Editing a nanobody against the molybdopterin synthase catalytic subunit

The target is the molybdopterin synthase catalytic subunit from Alphaproteobacteria: MGVRVQTDPFNAGAELKTFSSVQTNAGAVVTFTGIVRDLPDNPLAFMEIEHYPGMTEKALEKICDTAIERWKLADALVIHRYGKLTAGEDIMMVATASKHRKDAFEAAEFLMDYLKSRAPFWKKEHAKDGADWVAQRSEDEDALNRW

The starting binder is a nanobody, numbered sequentially along its chain: QVQLVESGGGLVQAGGSLRLSCAASGRTLNDYSIGWFRQAQGKEREFVATIWWFVGAAYYTNSVKGRFTISRDDATNTVYLQMNSLKPEDTAIYYCAASRSWAGPPSEIAKAADYWGQGTQVTVSS

Structure prediction before any mutation:
Amino acid sequence: MGVRVQTDPFNAGAELKTFSSVQTNAGAVVTFTGIVRDLPDNPLAFMEIEHYPGMTEKALEKICDTAIERWKLADALVIHRYGKLTAGEDIMMVATASKHRKDAFEAAEFLMDYLKSRAPFWKKEHAKDGADWVAQRSEDEDALNRW
Amino acid sequence: QVQLVESGGGLVQAGGSLRLSCAASGRTLNDYSIGWFRQAQGKEREFVATIWWFVGAAYYTNSVKGRFTISRDDATNTVYLQMNSLKPEDTAIYYCAASRSWAGPPSEIAKAADYWGQGTQVTVSS
Repeated sequence: MGVRVQTDPFNAGAELKTFSSVQTNAGAVVTFTGIVRDLPDNPLAFMEIEHYPGMTEKALEKICDTAIERWKLADALVIHRYGKLTAGEDIMMVATASKHRKDAFEAAEFLMDYLKSRAPFWKKEHAKDGADWVAQRSEDEDALNRW
Repeated sequence: QVQLVESGGGLVQAGGSLRLSCAASGRTLNDYSIGWFRQAQGKEREFVATIWWFVGAAYYTNSVKGRFTISRDDATNTVYLQMNSLKPEDTAIYYCAASRSWAGPPSEIAKAADYWGQGTQVTVSS
């Protein structure tokens, strides 16, 4: 199980290959990568992401531990950046490994839903027209009801 | 609906201690962040401390770090603020607040709070 919160870029393909290559009792690996979108109508200059050091890492570890226990995962990985990011950069990734694909898919979706609602990151988008903090949405909280 | 009731305020001499309580009702607060804020006379309300129910981790403003401890009791839906080594500068009305999610840096959390308590006065005499 790996949790990393970092300013440095990461290589999602290389991280996935490394994660997959060390699995000895898994038949499925699922991954998701979040990317900074560029908006054609209001191009994003950059995104700033901040967090609560210490608290963020504990939250991600708890979410990962819960997913591993609930779906009996062979392994889980979460990498999340903070600081200044520009369009096209990878923000974060998750990876799950399990014997069968259903558990890997469900656990990956669980990780994403909980990360959006329970990891204390916040984002400021800097566009041509100005900068504003991205508000937490009720839809993110509602997504947790299925779990 | 969440309802928050603060208690434990009062008059204390510098160097003394008080424990504030924030009791929550209406439902479990498993997915709420609970924070303490304070407002001194003639000043803007400021962040003091927060605790995240999800992981039990706490975050403090620099001026209270090492003197104040936030904690929670899941069985009673209560959050405590243990205030030690009190200084006259700690004199303020103390409010607890609850938010379902993180809305930004600590200075912005007050703007995103869903519920506020009524406040409890803390007065620290020299």

The target site combines helix residues, including Met55, Ala59, Lys62, Arg118 and Glu141, with loop residues Tyr52, Pro120 and Gln136 and strand residues Trp122 and Trp133. Each candidate carries edits to the template, the best binder so far, and is compared with it. All structures, gains, losses and neutral results here are computed, not measured.

The first candidate is V55T+S101I. Binder Val55, in CDR2, rests against target Lys58, Ala59 and Lys62, while Ser101, in CDR3, grazes target Gln136. The pair ranks worse and yields no reliable pose. Added polarity at 55 or bulk at 101 could be responsible.

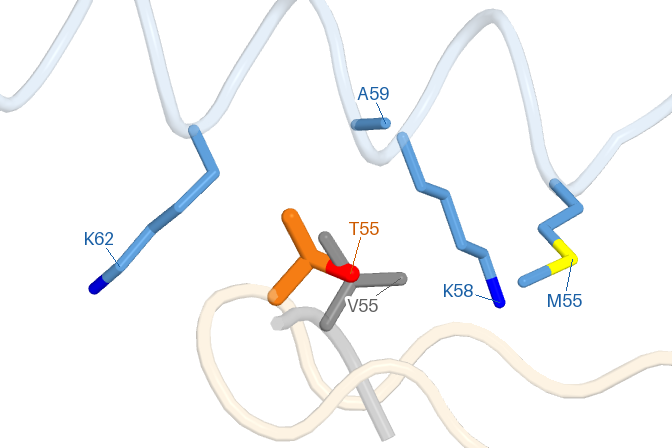
V55T is shown with the old side chain gray, the new one orange, and target Met55, Lys58, Ala59 and Lys62 blue. Dashes in these pictures mark polar contacts in a single prediction; some don't hold up in repeat predictions, and the text doesn't count them.

W52E replaces a CDR2 tryptophan lying against target Met55 and Arg118. Predicted binding is weaker, and the binder cannot be placed with confidence. A charged carboxylate probably suits the greasy methionine surface poorly, even with an arginine nearby.

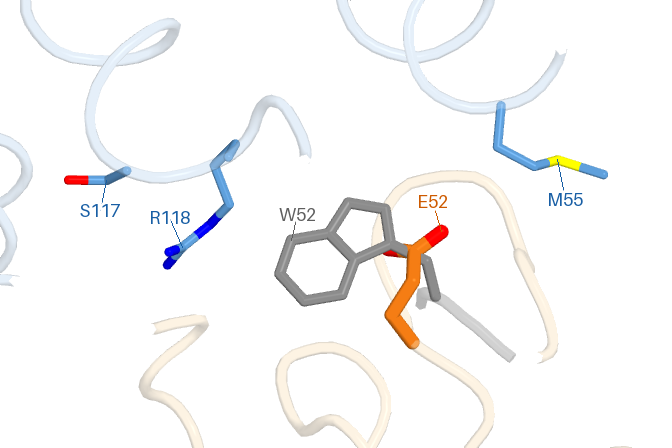
W52E is shown beside target Met55, Ser117 and Arg118.

In A57P+R100K, CDR2 Ala57 starts against target Met55, and CDR3 Arg100 forms a salt bridge with target Glu141. The candidate is inferior by the score, with an uncertain pose. Proline may strain the backbone, or lysine may bridge less well.

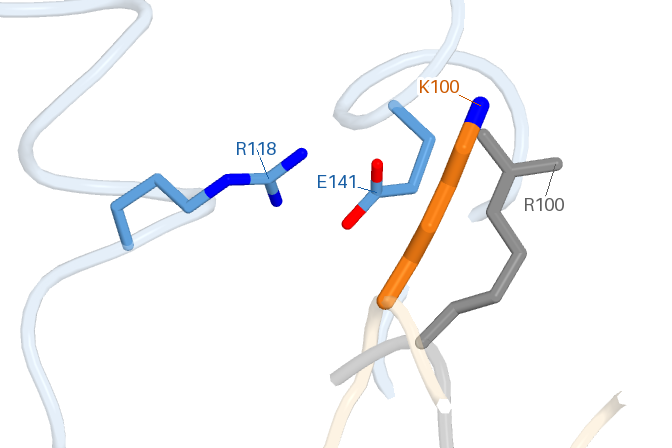
R100K appears with target Arg118 and Glu141.

W52M exchanges the binder tryptophan on target Met55 and Arg118 for methionine. The modelled interface improves, and this becomes the template. Binder Met52 contacts target Met55, Ala59 and Pro120, suggesting that a flexible nonpolar chain fits this patch better than a broad ring or a charge. Binder Asp31 gains a backbone hydrogen bond to target Arg118, and binder Thr50 and Tyr59 reach target Met55. Binder Phe54 gives up contacts with target Ala59 and Arg118 and its backbone hydrogen bond to Lys62.

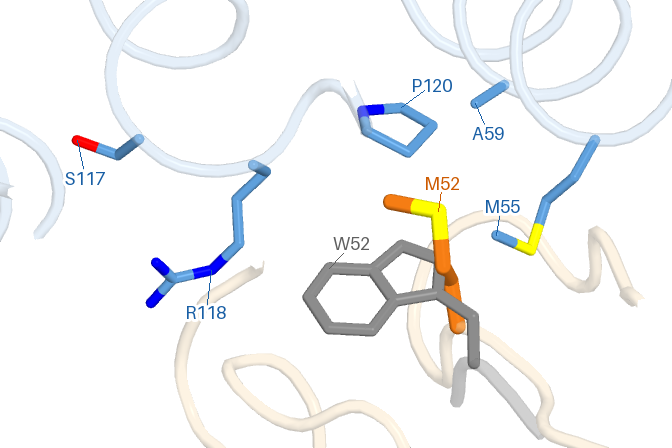
W52M is shown among target Met55, Ala59, Arg118 and Pro120.

I109F alters a CDR3 isoleucine that only brushes target Tyr52. The edit is predicted to be harmful. Phenylalanine does settle against the tyrosine, but binder Asp31 loses its backbone hydrogen bond and binder Met52 leaves target Pro120. The ring may gain its contact by shifting the rest of the interface.

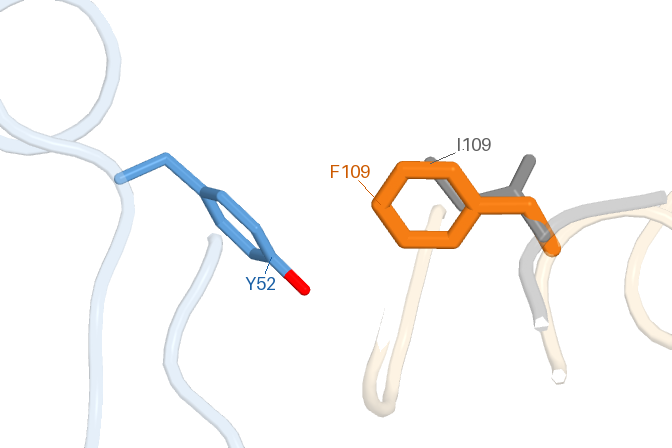
I109F appears beside target Tyr52.

T50S+G104R changes CDR2 Thr50, which touches target Met55, and CDR3 Gly104, whose backbone hydrogen bonds to target Tyr52. The candidate ranks worse. Without a dependable pose, contacts cannot show which edit is responsible.

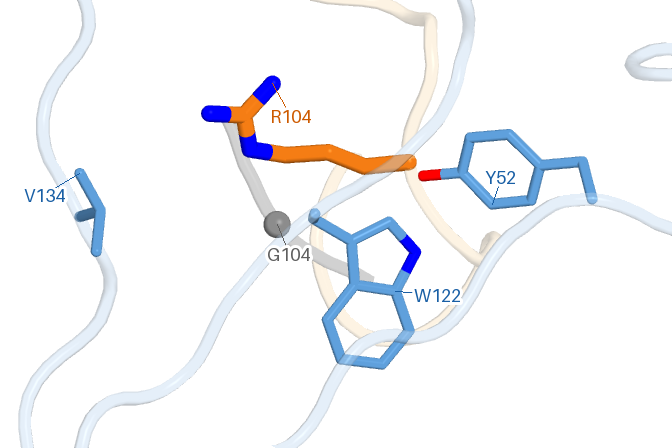
G104R is laid onto the template's pose near target Tyr52, Trp122 and Val134.

P106Y replaces a CDR3 proline resting on target Tyr52. The modelled interface deteriorates, and no clear pose emerges. Proline both restrains a loop and sits well against aromatic rings, so either role may be lost.

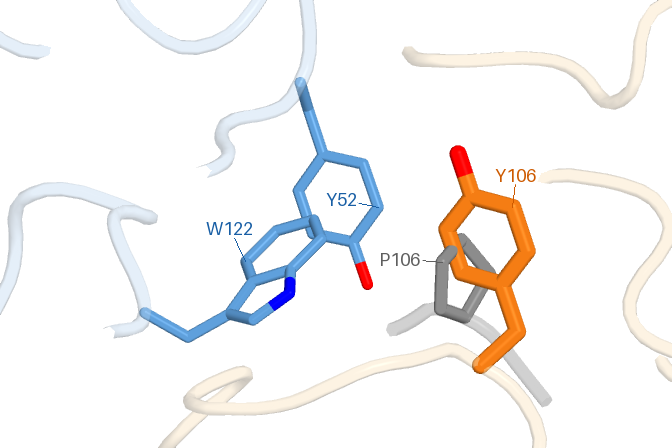
P106Y is shown with target Tyr52 and Trp122.

S101G removes the side chain of CDR3 Ser101, which in this template hydrogen bonds to target Gln136. Predicted binding is weaker. Glycine merely skims target Ser117, Arg118 and Gln136, and the missing bond, perhaps with a looser loop, is the likely cost.

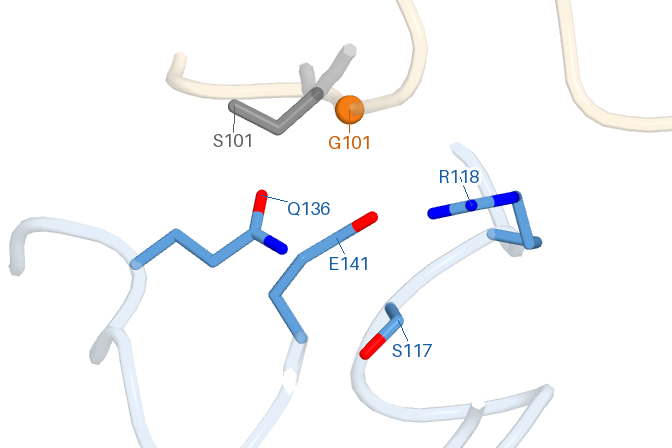
S101G appears among target Ser117, Arg118, Gln136 and Glu141.

V55Q edits the CDR2 valine now lying on target Ala59 and Lys62. It ranks far worse, leaving the binder's placement unresolved. A compact nonpolar group probably suits this helix surface better than a long polar one.

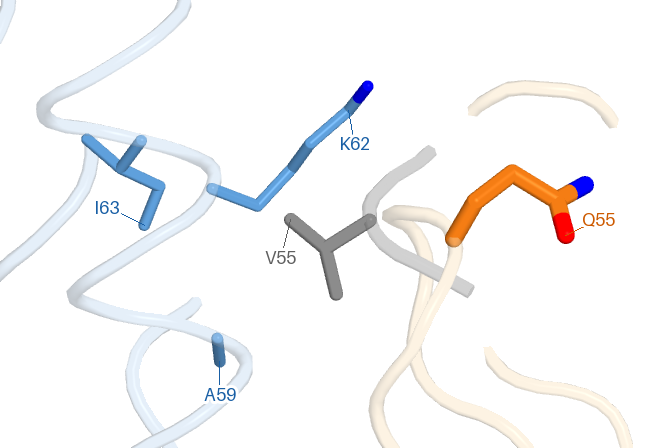
V55Q is overlaid on the template's pose beside target Ala59, Lys62 and Ile63.

P105Y changes the CDR3 proline that nestles against target Trp122 and Trp133. The modelled interface deteriorates sharply, with no trustworthy pose. Tyrosine may be too large for the space by these rings, or may let the loop change shape.

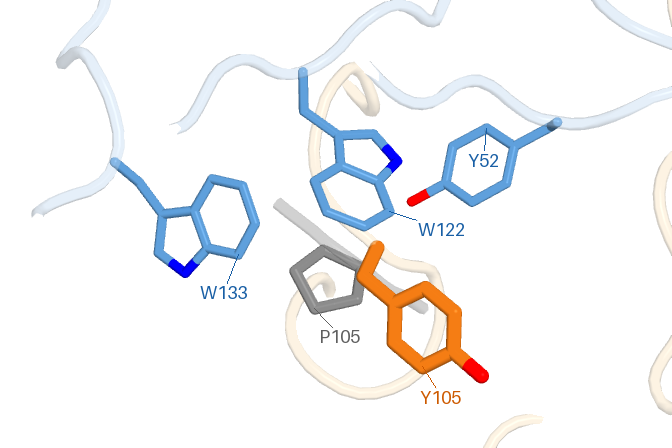
P105Y is laid onto the template's pose near target Tyr52, Trp122 and Trp133.

P105L offers the same target tryptophans a leucine in place of that proline. This candidate is far inferior by the score and also lacks a reliable pose. Hydrophobicity alone seems insufficient, which points to proline's compact ring and constrained backbone.

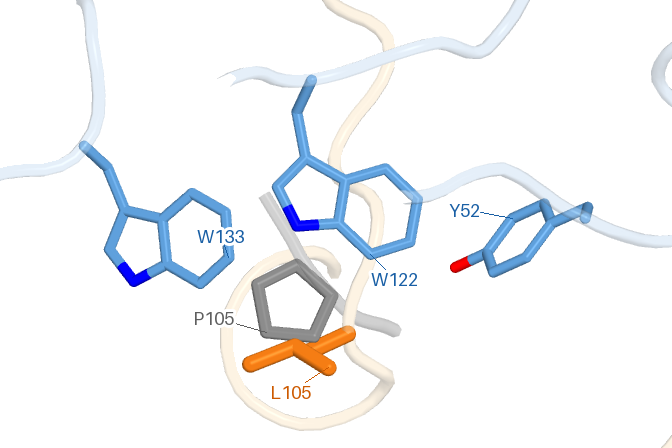
P105L is shown with target Tyr52, Trp122 and Trp133.

R100F replaces the CDR3 arginine that pairs with target Glu141 but lies near the like charge of target Arg118. The edit is predicted to be harmful. Phenylalanine touches Glu141 without a salt bridge. Binder Phe54 regains target Arg118, but binder Asp31 loses its backbone hydrogen bond and binder Met52 leaves target Ala59. These losses apparently outweigh any relief from repulsion.

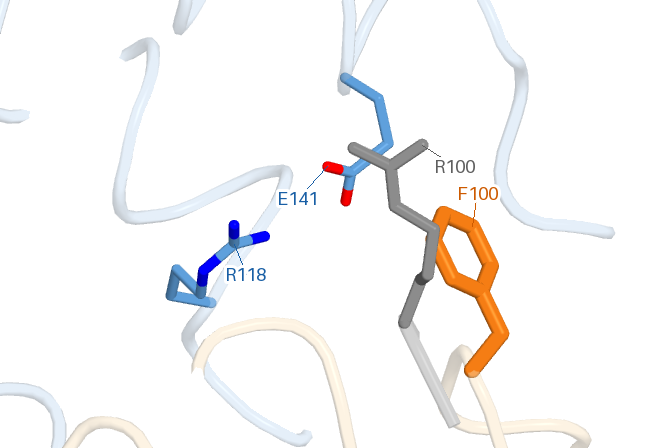
R100F appears with target Arg118 and Glu141.

D31S alters a CDR1 aspartate that meets target Arg118 through packing, a salt bridge and a backbone hydrogen bond. It is predicted to be harmless but no better, so the template stays. Serine only grazes target Arg118 and Glu141. Other residues may compensate: binder Asn30 gains a backbone hydrogen bond to Arg118, binder Phe54 contacts that arginine, and binder Trp102 reaches target Trp122.

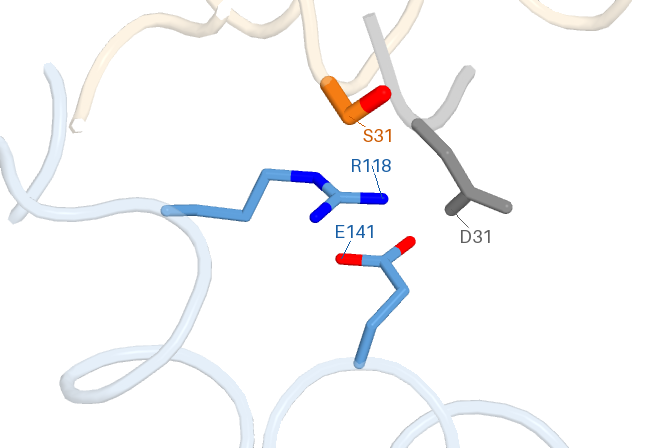
D31S is shown near target Arg118 and Glu141.

Y59K+G104L changes CDR2 Tyr59, which lies against target Tyr52 and Met55, and CDR3 Gly104, with its backbone bond to that tyrosine. Predicted binding is much weaker, and the pose is uncertain. Trading an aromatic ring for a charge on this largely nonpolar patch is a plausible cause, though the edits are not separated.

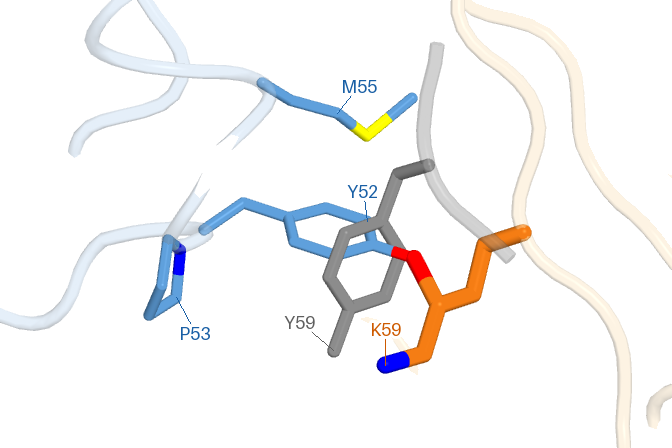
Y59K appears beside target Tyr52, Pro53 and Met55.

G104L+I109L places leucines at two CDR3 positions by target Tyr52, where glycine makes its backbone bond and isoleucine makes faint contact. The candidate is superior by the score and becomes the template. Binder Leu104 keeps the bond and reaches target Trp133, binder Leu109 settles on target Tyr52, and binder Val55 regains target Lys58. Added nonpolar contact probably helps, though neither edit can be credited alone. The result also casts more suspicion on Y59K in the preceding pair.

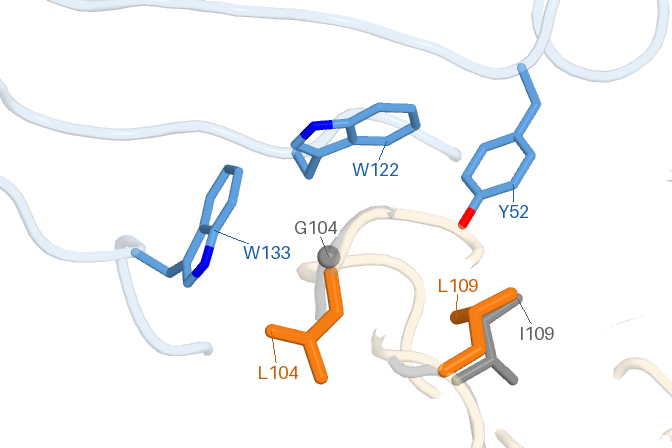
G104L+I109L is shown with target Tyr52, Trp122 and Trp133.

W102M replaces a CDR3 tryptophan contacting target Tyr52, Met55 and Pro120. The edit is predicted to be helpful and is carried forward. Methionine keeps the same partners, while binder Thr50 leaves target Met55, binder Val55 leaves target Lys58, and binder Arg100 loses a backbone hydrogen bond to target Arg118. The contacts do not explain the gain; a flexible chain may simply fit with less strain.

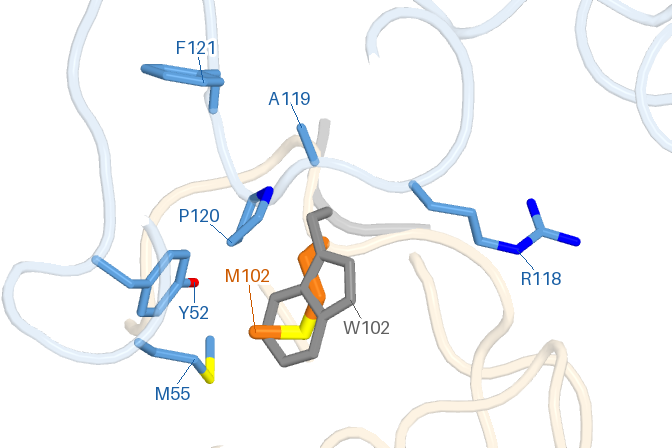
W102M appears among target Tyr52, Met55, Arg118 and Pro120.

A103L+A113V enlarges two CDR3 alanines: Ala103 brushes target Phe121 and Trp122, while Ala113 has no consistent target contact. The candidate ranks about the same and is not adopted. Binder Leu103 meets target Gln136 and binder Val55 regains target Lys58, but binder Ser101 loses its hydrogen bond to Gln136, possibly an even trade. Binder Val113 makes no lasting contact either.

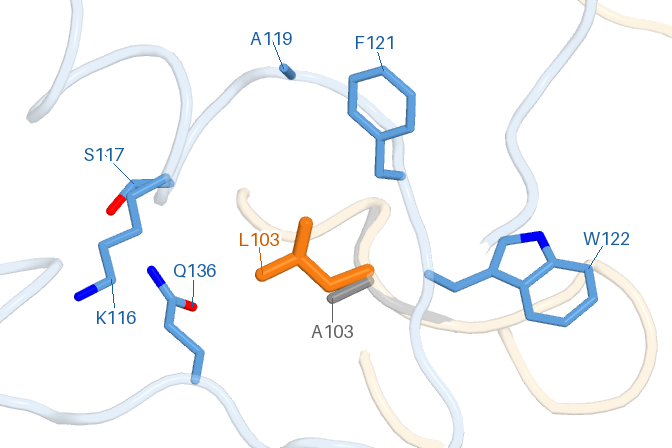
A103L is shown near target Phe121, Trp122 and Gln136.

The best design overall carries W52M+W102M+G104L+I109L. It ranks far better than the start, and its interface is predicted with moderate confidence.

Its sequence is: QVQLVESGGGLVQAGGSLRLSCAASGRTLNDYSIGWFRQAQGKEREFVATIMWFVGAAYYTNSVKGRFTISRDDATNTVYLQMNSLKPEDTAIYYCAASRSMALPPSELAKAADYWGQGTQVTVSS

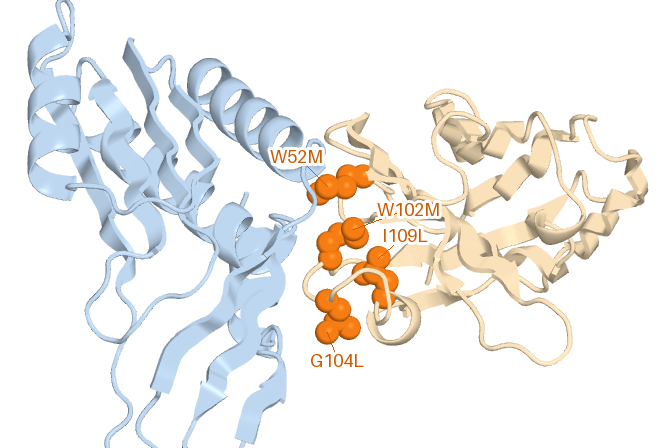
The whole final complex shows the target in pale blue, the binder in pale orange, and side chains that differ from the start as orange spheres.

For this target, the predictions favor nonpolar coverage of its Tyr52, Met55 and Pro120 by side chains of moderate size. On the binder, that means methionine over tryptophan at 52 and 102, with the leucine pair at 104 and 109 and Tyr59 retained. They favor keeping binder Pro105 against target Trp122 and Trp133, binder Pro106 against target Tyr52, and compact binder Val55 against target Ala59 and Lys62. Among polar contacts, they favor the salt bridge from binder Arg100 to target Glu141 and the hydrogen bond from binder Ser101 to target Gln136, whereas binder Asp31 can give way to serine.

In the binder, the predictions disfavor a negative charge at 52, a long polar chain at 55, glycine at 101, phenylalanine at 100 or 109, and the tested replacements of either proline, especially Pro105. Lysine at 59 is also suspect, though it appears only alongside another edit.